Interviewer: The target is a bacterial DUF3108 domain-containing protein: MRLAPFVVLSLAGIAQAQQAKFDVLVKGKKAGVATYAVSPYKGSGRLTRLRIVLADGSISESVSKTDATGAAVGSENSVRRGATGSKEVVTYDGRGDATIVRDKGKGVVVPFDRRGSRKDPSETWFRSVKPKPGTWAVFRALDPRKRVWEEVKVSYVGKRGAGNVVRQQRGGLMTVFTLDDAGIPLVIESGDLRMVRR

The starting nanobody, numbered sequentially like the target, is: QVQLQESGGGLVQAGGSLRLSCVASGRNFSNDDFVWFRQAPGKERKFVAAIPGDDTVYAESVKGRFTISRDNAKNTVHLQMNSLKPEDTAVYYCHSYNLLTSEEYWGKGTQVTVSS

This is the structural model for those sequences.
Amino acid sequence: MRLAPFVVLSLAGIAQAQQAKFDVLVKGKKAGVATYAVSPYKGSGRLTRLRIVLADGSISESVSKTDATGAAVGSENSVRRGATGSKEVVTYDGRGDATIVRDKGKGVVVPFDRRGSRKDPSETWFRSVKPKPGTWAVFRALDPRKRVWEEVKVSYVGKRGAGNVVRQQRGGLMTVFTLDDAGIPLVIESGDLRMVRR
Amino acid sequence: QVQLQESGGGLVQAGGSLRLSCVASGRNFSNDDFVWFRQAPGKERKFVAAIPGDDTVYAESVKGRFTISRDNAKNTVHLQMNSLKPEDTAVYYCHSYNLLTSEEYWGKGTQVTVSS
């Protein structure tokens, strides 16, 4: 199973860590559990974690670090099955150039594609007043596996019931987030994957 | 310094029971996920059961026979193993992971041997 990158939702001035727990369903069948956590990172930035434990024994971890503008400053992705695992660490310099390190390998530098911005305008959408339904934003984010910068489009669809619906298009993948008013996920949907908050 | 120490292993006849413990020390572990793995001789280490937060996840081969539980006041995780079979023979390892810090630790393992 692979999780698509999702909108890192940051509340301005998050004073403490928050967690949410999810049932993980694959093709409608419960396949495991997940824990989502978000905390402040170096002032107004965010550290977001998603850990997934599946009944087939796979364990995955995604860590995303962003600054106050929503621009990525680091990430870690790991997958473990038994004692064997793999880990990918990405760091960014002040110009936005990324260094990708896989396990104990040599770093690979991917220069930032300066035809766009790394700042994520949607970062502020849940800090105070949500934008109007239909509002969208675009920014550039690295796909460390393909070693390319890609456009990410994030759209605020609006409220459906108690949740705020946000769509993320990234590469060929659409992810739908249903978020509470603080921007913490209630439901995450991508392809056959559905994560539902308890 | 942080340590995980497993105990409770030993020799038991098929159909019997054992209770493994994993005592974590060196800090508070109430926000950690714990996982039991096992490794039979010549085999790769395999997932047995996990207790992420207060949830439980089991490998199919142990579901209904093993129960994972935790006591946060004592920083201890247990694996109650019932209806043991010879194929449960392995070294059992405790693993901890803190979701917020990425700290993780492994114990040194405890041997479980199930005789027929």

Designer: Every structure and binding effect here is computed, and none is measured.

Interviewer: What happens with tyrosine in place of the binder's Pro52 and glutamine in place of Asp55?

Designer: Predicted binding is far weaker, with no reliable pose. In the parent, both CDR2 residues rest against the target's Val33, and Asp55 forms a salt bridge with Arg198. Added bulk or lost charge could be responsible.

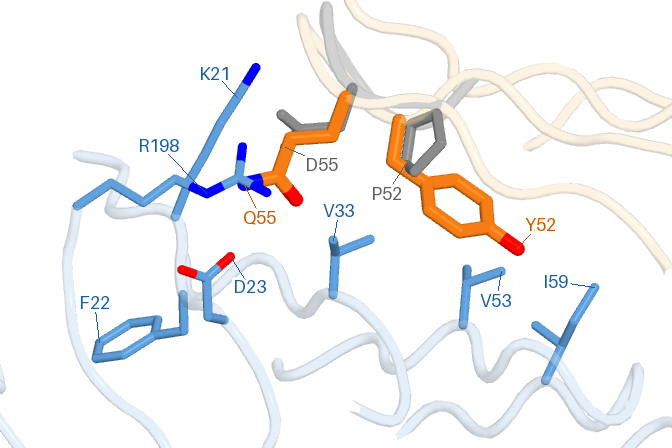
Tyr52 and Gln55 overlaid on the parent's pose near Val33 and Arg198, with old side chains gray, new ones orange and target residues blue. Here and below, any dashes link polar atoms that lie close in one sampled model; a bond that most other predictions lack is treated as absent in the text.

Interviewer: And in CDR3, phenylalanine in place of Tyr97 with lysine in place of Glu104?

Designer: Predicted affinity is much lower, and the placement is uncertain. Phenylalanine lacks the hydroxyl that bonds to the target's Glu61, while lysine puts a positive charge where Glu104 pairs with the target's Arg80, plausibly turning attraction into repulsion.

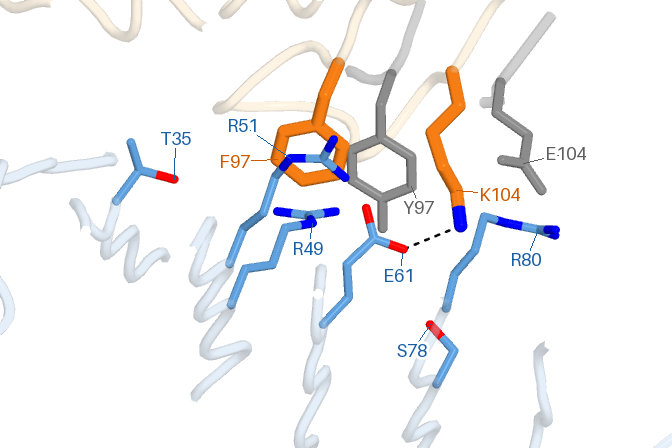
Phe97 and Lys104 with the target's Arg51, Glu61 and Arg80.

Interviewer: What about tryptophan in place of Pro52 and tyrosine in place of Ser102?

Designer: This mutant has far weaker predicted binding and no dependable pose. Large rings replace a compact proline against the target's Val33 and a small serine hydrogen-bonded to Arg49, so crowding is possible at either site.

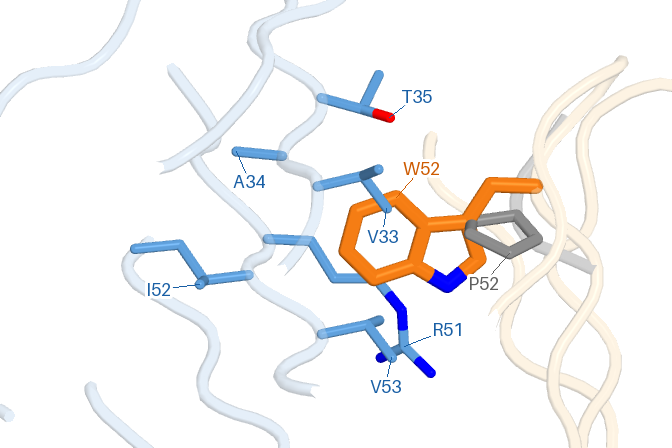
Trp52 overlaid on the parent's pose near the target's Val33, Thr35 and Val53.

Interviewer: Suppose CDR3 has arginine in place of Leu100 and glycine in place of Ser102?

Designer: Predicted binding is stronger. Both positions give up hydrogen bonds to the target's Arg49 and now only graze it, while the binder's Tyr97 switches its hydrogen bond from Glu61 to Arg49. These contacts don't readily explain the gain. Both mutations carry forward.

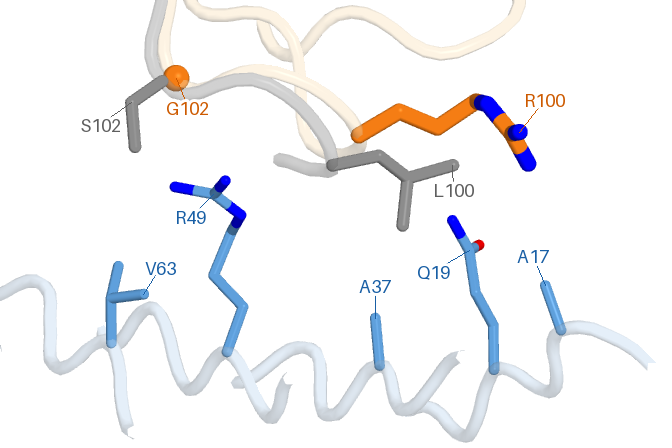
Arg100 and Gly102 with the target's Gln19 and Arg49.

Interviewer: Next, glycine in place of Asn31 and isoleucine in place of Leu99?

Designer: Predicted affinity is higher, and this becomes the parent. Position 31, in CDR1, makes no lasting contact either way. Leu99 lies against the target's Thr35 and Arg51, with a backbone hydrogen bond to Arg49; Ile99 instead nestles against Thr35, Ala37 and Arg49. The binder's Arg100 also reaches Gln19, though some contacts elsewhere go, including Tyr97's bond to Arg49. The branched side chain may suit this strand surface, but Gly31 could contribute too.

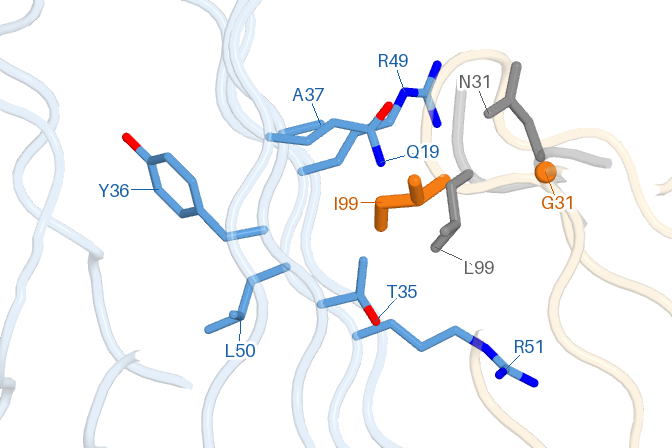
The Ile99 and Gly31 mutant with the target's Thr35, Ala37 and Arg49.

Interviewer: What does alanine in place of Pro52 do alone?

Designer: It makes predicted binding far stronger. Alanine keeps the contact with the target's Val33, and the changes come around it. The binder's Asp33 trades its salt bridge with Arg51 for one with Lys21 and a hydrogen bond to Thr35, while framework Phe47 gains contact with the target's Ala55. A smaller, less constrained residue may let the surfaces settle together. Ala52 joins the parent.

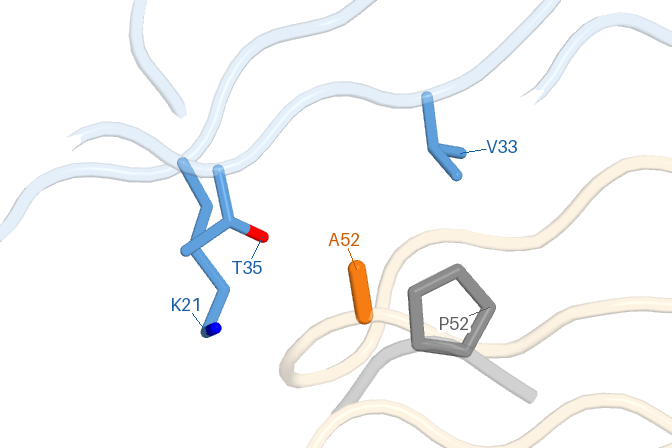
Ala52 with the target's Lys21, Val33 and Thr35.

Interviewer: How about glutamate in place of Asp33 and leucine in place of Gly53?

Designer: Predicted affinity falls sharply, and no trustworthy pose emerges. Glutamate keeps the charge but lengthens the side chain that meets the target's Lys21 and Thr35. Leucine adds bulk where glycine just brushes Lys21. Either might overfill that space.

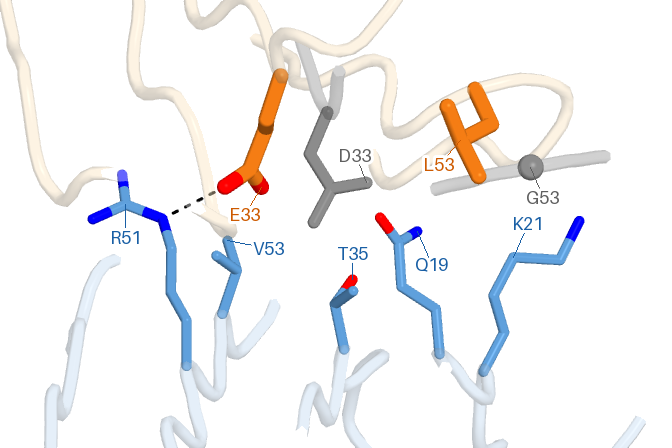
Glu33 and Leu53 with the target's Lys21 and Thr35.

Interviewer: And asparagine in place of both Asp54 and Tyr97?

Designer: Predicted binding is much weaker, with the pose unresolved. The mutations remove the charge that Asp54 pairs with the target's Arg198 and the ring that Tyr97 lays against Arg51 and Glu61. Their effects can't be separated.

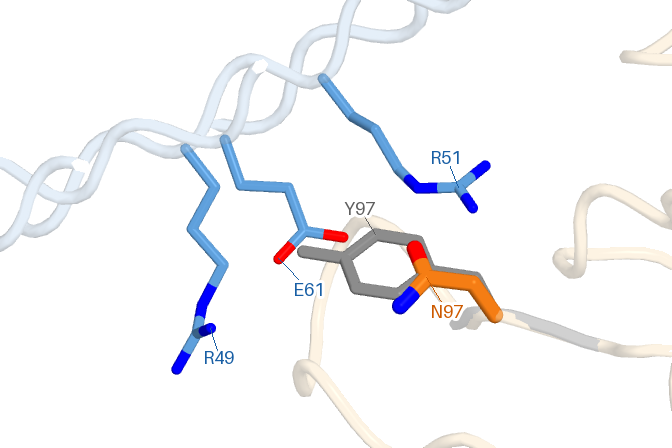
Asn97 overlaid on the parent's pose near the target's Arg49, Arg51 and Glu61.

Interviewer: What comes of glutamate in place of Asp55 and phenylalanine in place of Ile99?

Designer: Much lower predicted affinity. Asp55 forms salt bridges with the target's Lys30 and Arg198; the longer glutamate keeps only the first. In the current parent, Ile99 touches Thr35, Tyr36, Ala37, Arg49 and Leu50. Phenylalanine loses Tyr36 and Leu50, despite gaining a backbone hydrogen bond to Arg49. Shape seems to matter even when charge and hydrophobicity are preserved.

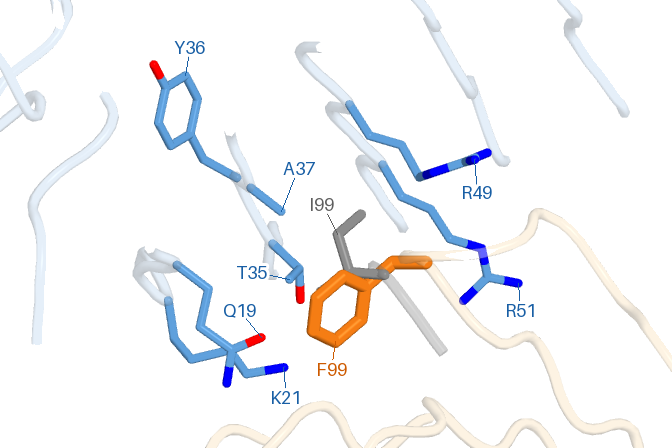
Phe99 with the target's Thr35, Tyr36, Ala37 and Arg49.

Interviewer: Then proline in place of Asp55 and tyrosine in place of Val57?

Designer: Predicted binding is far weaker. Tyr57 keeps valine's contacts with the target's Gly32, Val33 and Ala55, adds Ala31 and Lys30, and hydrogen-bonds to the Lys30 backbone. But Pro55 cannot make aspartate's salt bridges, and the binder's Thr56 and Ala52 lose their hold on Lys30 and Val33 respectively. The new contacts apparently don't compensate.

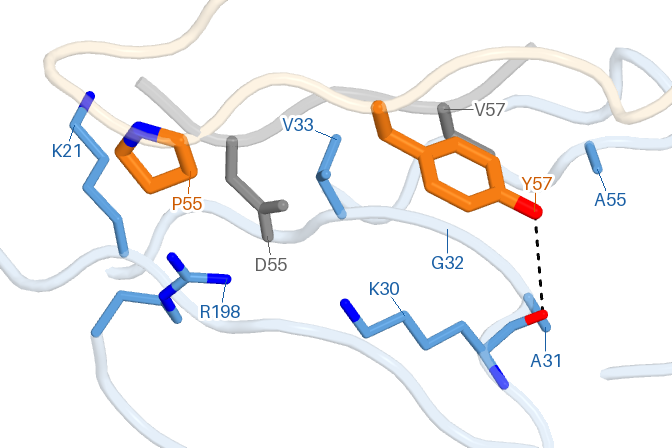
Pro55 and Tyr57 with the target's Lys30, Val33 and Arg198.

Interviewer: What about phenylalanine in place of Tyr97, now with methionine in place of Ile99?

Designer: Predicted affinity is far lower, without a credible pose. Phenylalanine retains the ring that meets the target's Arg51 and Glu61, but is less polar. Flexible methionine may fit less snugly than isoleucine around Thr35 and Ala37. Either could be the cause.

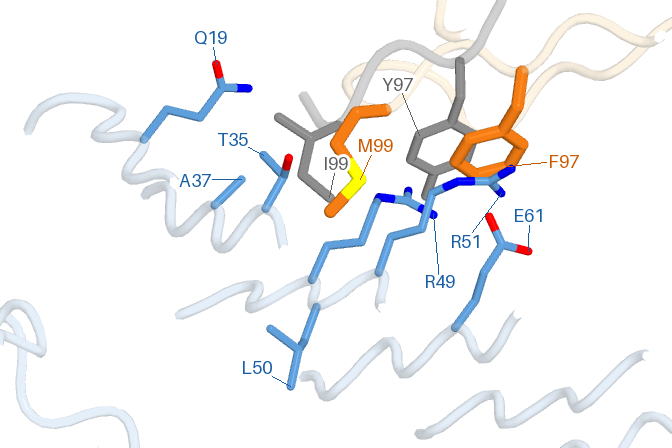
Phe97 and Met99 with the target's Thr35, Ala37, Arg51 and Glu61.

Interviewer: And just asparagine in place of Asp33?

Designer: Predicted binding is about the same, so the parent stays. The salt bridge with the target's Lys21 disappears while the hydrogen bond to Thr35 survives. This suggests that the charge is dispensable and a short polar side chain suffices.

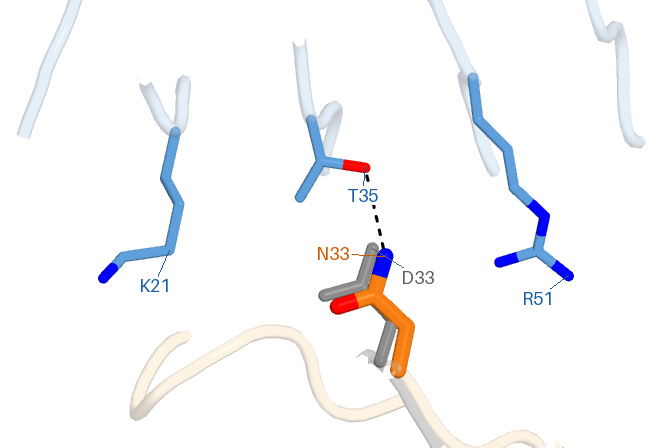
Asn33 with the target's Lys21, Thr35 and Arg51.

Interviewer: How does leucine in place of Ala52 fare with tyrosine in place of Thr101?

Designer: Predicted affinity drops a long way. Leucine reaches the target's Val53 as well as Val33, but Tyr101 loses threonine's backbone hydrogen bond to Arg49. The binder's Phe47, Thr56 and Arg100 also lose their links to Ala55, Lys30 and Gln19 respectively, as though added bulk disturbs the fit.

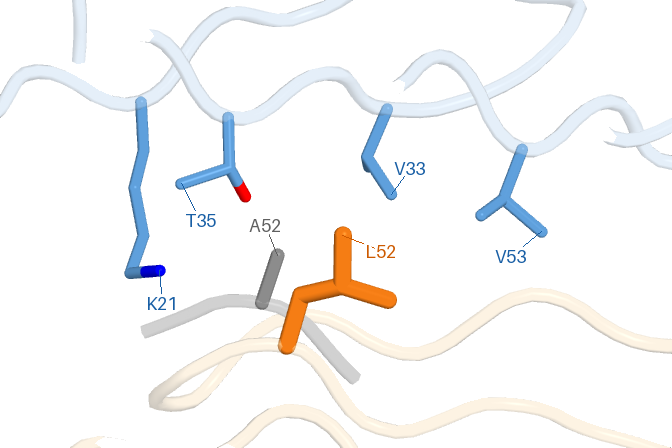
Leu52 with the target's Val33 and Val53.

Interviewer: And valine in place of Ala52 with proline in place of Arg100?

Designer: Predicted binding is much weaker. Valine still meets the target's Val33, but proline loses arginine's hydrogen bond to Gln19. The binder's Asp33 returns from Lys21 and Thr35 to Arg51, and Phe47 leaves Ala55. That reverses the changes seen with alanine, hinting that even valine is too large, though Pro100 may share responsibility.

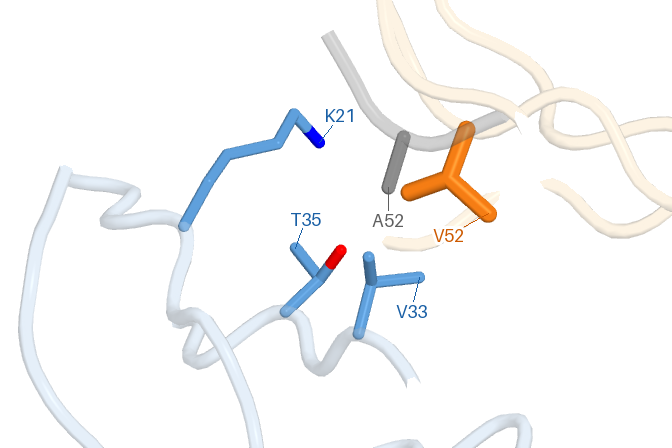
Val52 with the target's Lys21, Val33 and Thr35.

Interviewer: What happens with histidine in place of Ala50 and phenylalanine in place of Ala59?

Designer: The result is far lower predicted affinity. Both CDR2 alanines only skim the target. His50 now presses on its Val53 and Phe59 on its Asp56, but the pose moves, breaking the binder's Ala52 contact with Val33 and Asp55 salt bridge with Lys30. The rings may push the nanobody out of position.

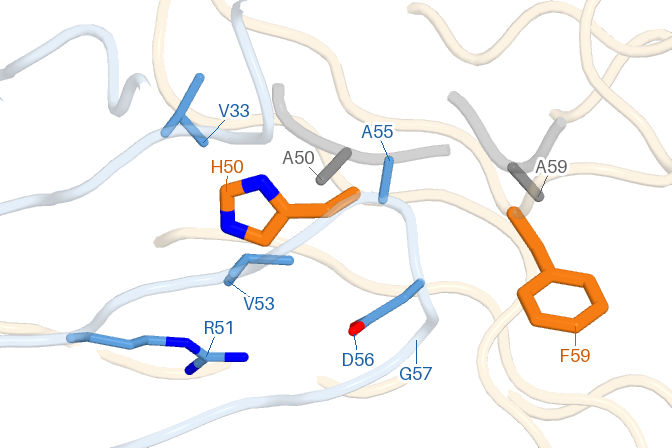
His50 and Phe59 with the target's Val53, Ala55 and Asp56.

Interviewer: And glycine in place of Asp33 with tyrosine in place of Asp55?

Designer: Predicted binding is far weaker, and no convincing pose is found. Glycine has no side chain to bond with the target's Thr35, and bulky, neutral tyrosine cannot form salt bridges with Lys30 and Arg198. Both losses may matter.

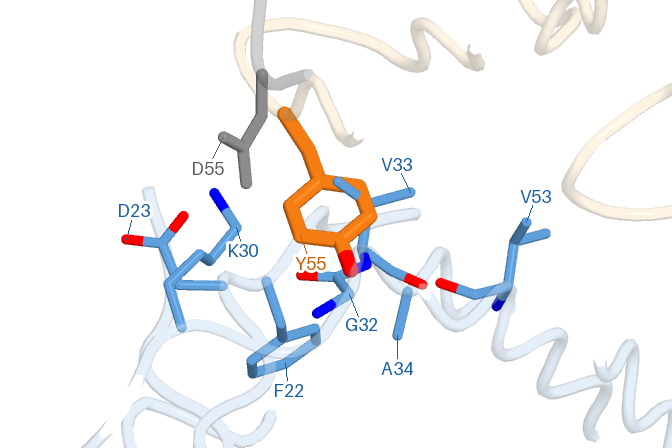
Tyr55 overlaid on the parent's pose near the target's Asp23, Lys30 and Val33.

Interviewer: Which design is best overall?

Designer: The parent carrying Gly31, Ala52, Ile99, Arg100 and Gly102. Its predicted binding is far stronger than the starting design's, and its interface is confidently modelled.

Its sequence is: QVQLQESGGGLVQAGGSLRLSCVASGRNFSGDDFVWFRQAPGKERKFVAAIAGDDTVYAESVKGRFTISRDNAKNTVHLQMNSLKPEDTAVYYCHSYNIRTGEEYWGKGTQVTVSS

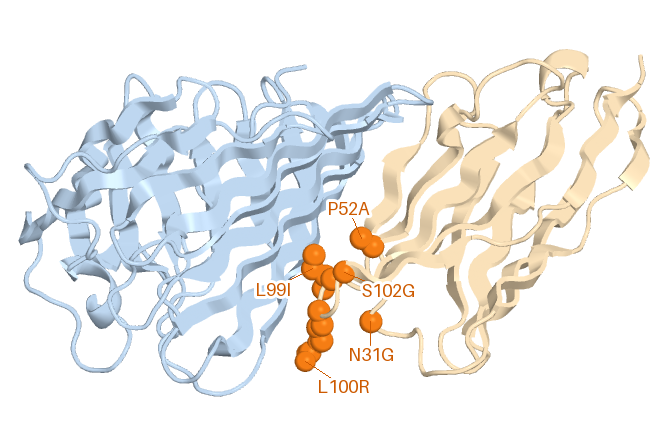
The final complex, with the target pale blue, the binder pale orange and side chains that differ from the start as orange spheres.

Interviewer: So what does this target want from a binder?

Designer: The predictions favor a close fit against its strands, flanked by acidic side chains. The clearest preference is for small alanine at binder position 52, against the target's Val33. Nearby, the binder's Val57 and Phe47 cover the patch around the target's Ala55. In CDR3, they favor branched, hydrophobic Ile99 along Thr35 to Ala37, Tyr97 against Arg51 and Glu61, and hydrogen bonds from Arg100 to Gln19 and from the Thr101 backbone to Arg49.

The binder's Asp54 and Asp55 pair with the target's Arg198, Asp55 also with Lys30, and Glu104 with Arg80. Position 33 accepts aspartate or asparagine, each bonding to Thr35.

The predictions disfavor added bulk in CDR2, replacing Asp55 or Tyr97, and a positive charge at 104, although these warnings all come from paired mutations. Extra contacts at one position appear to be of little use if they dislodge those around it.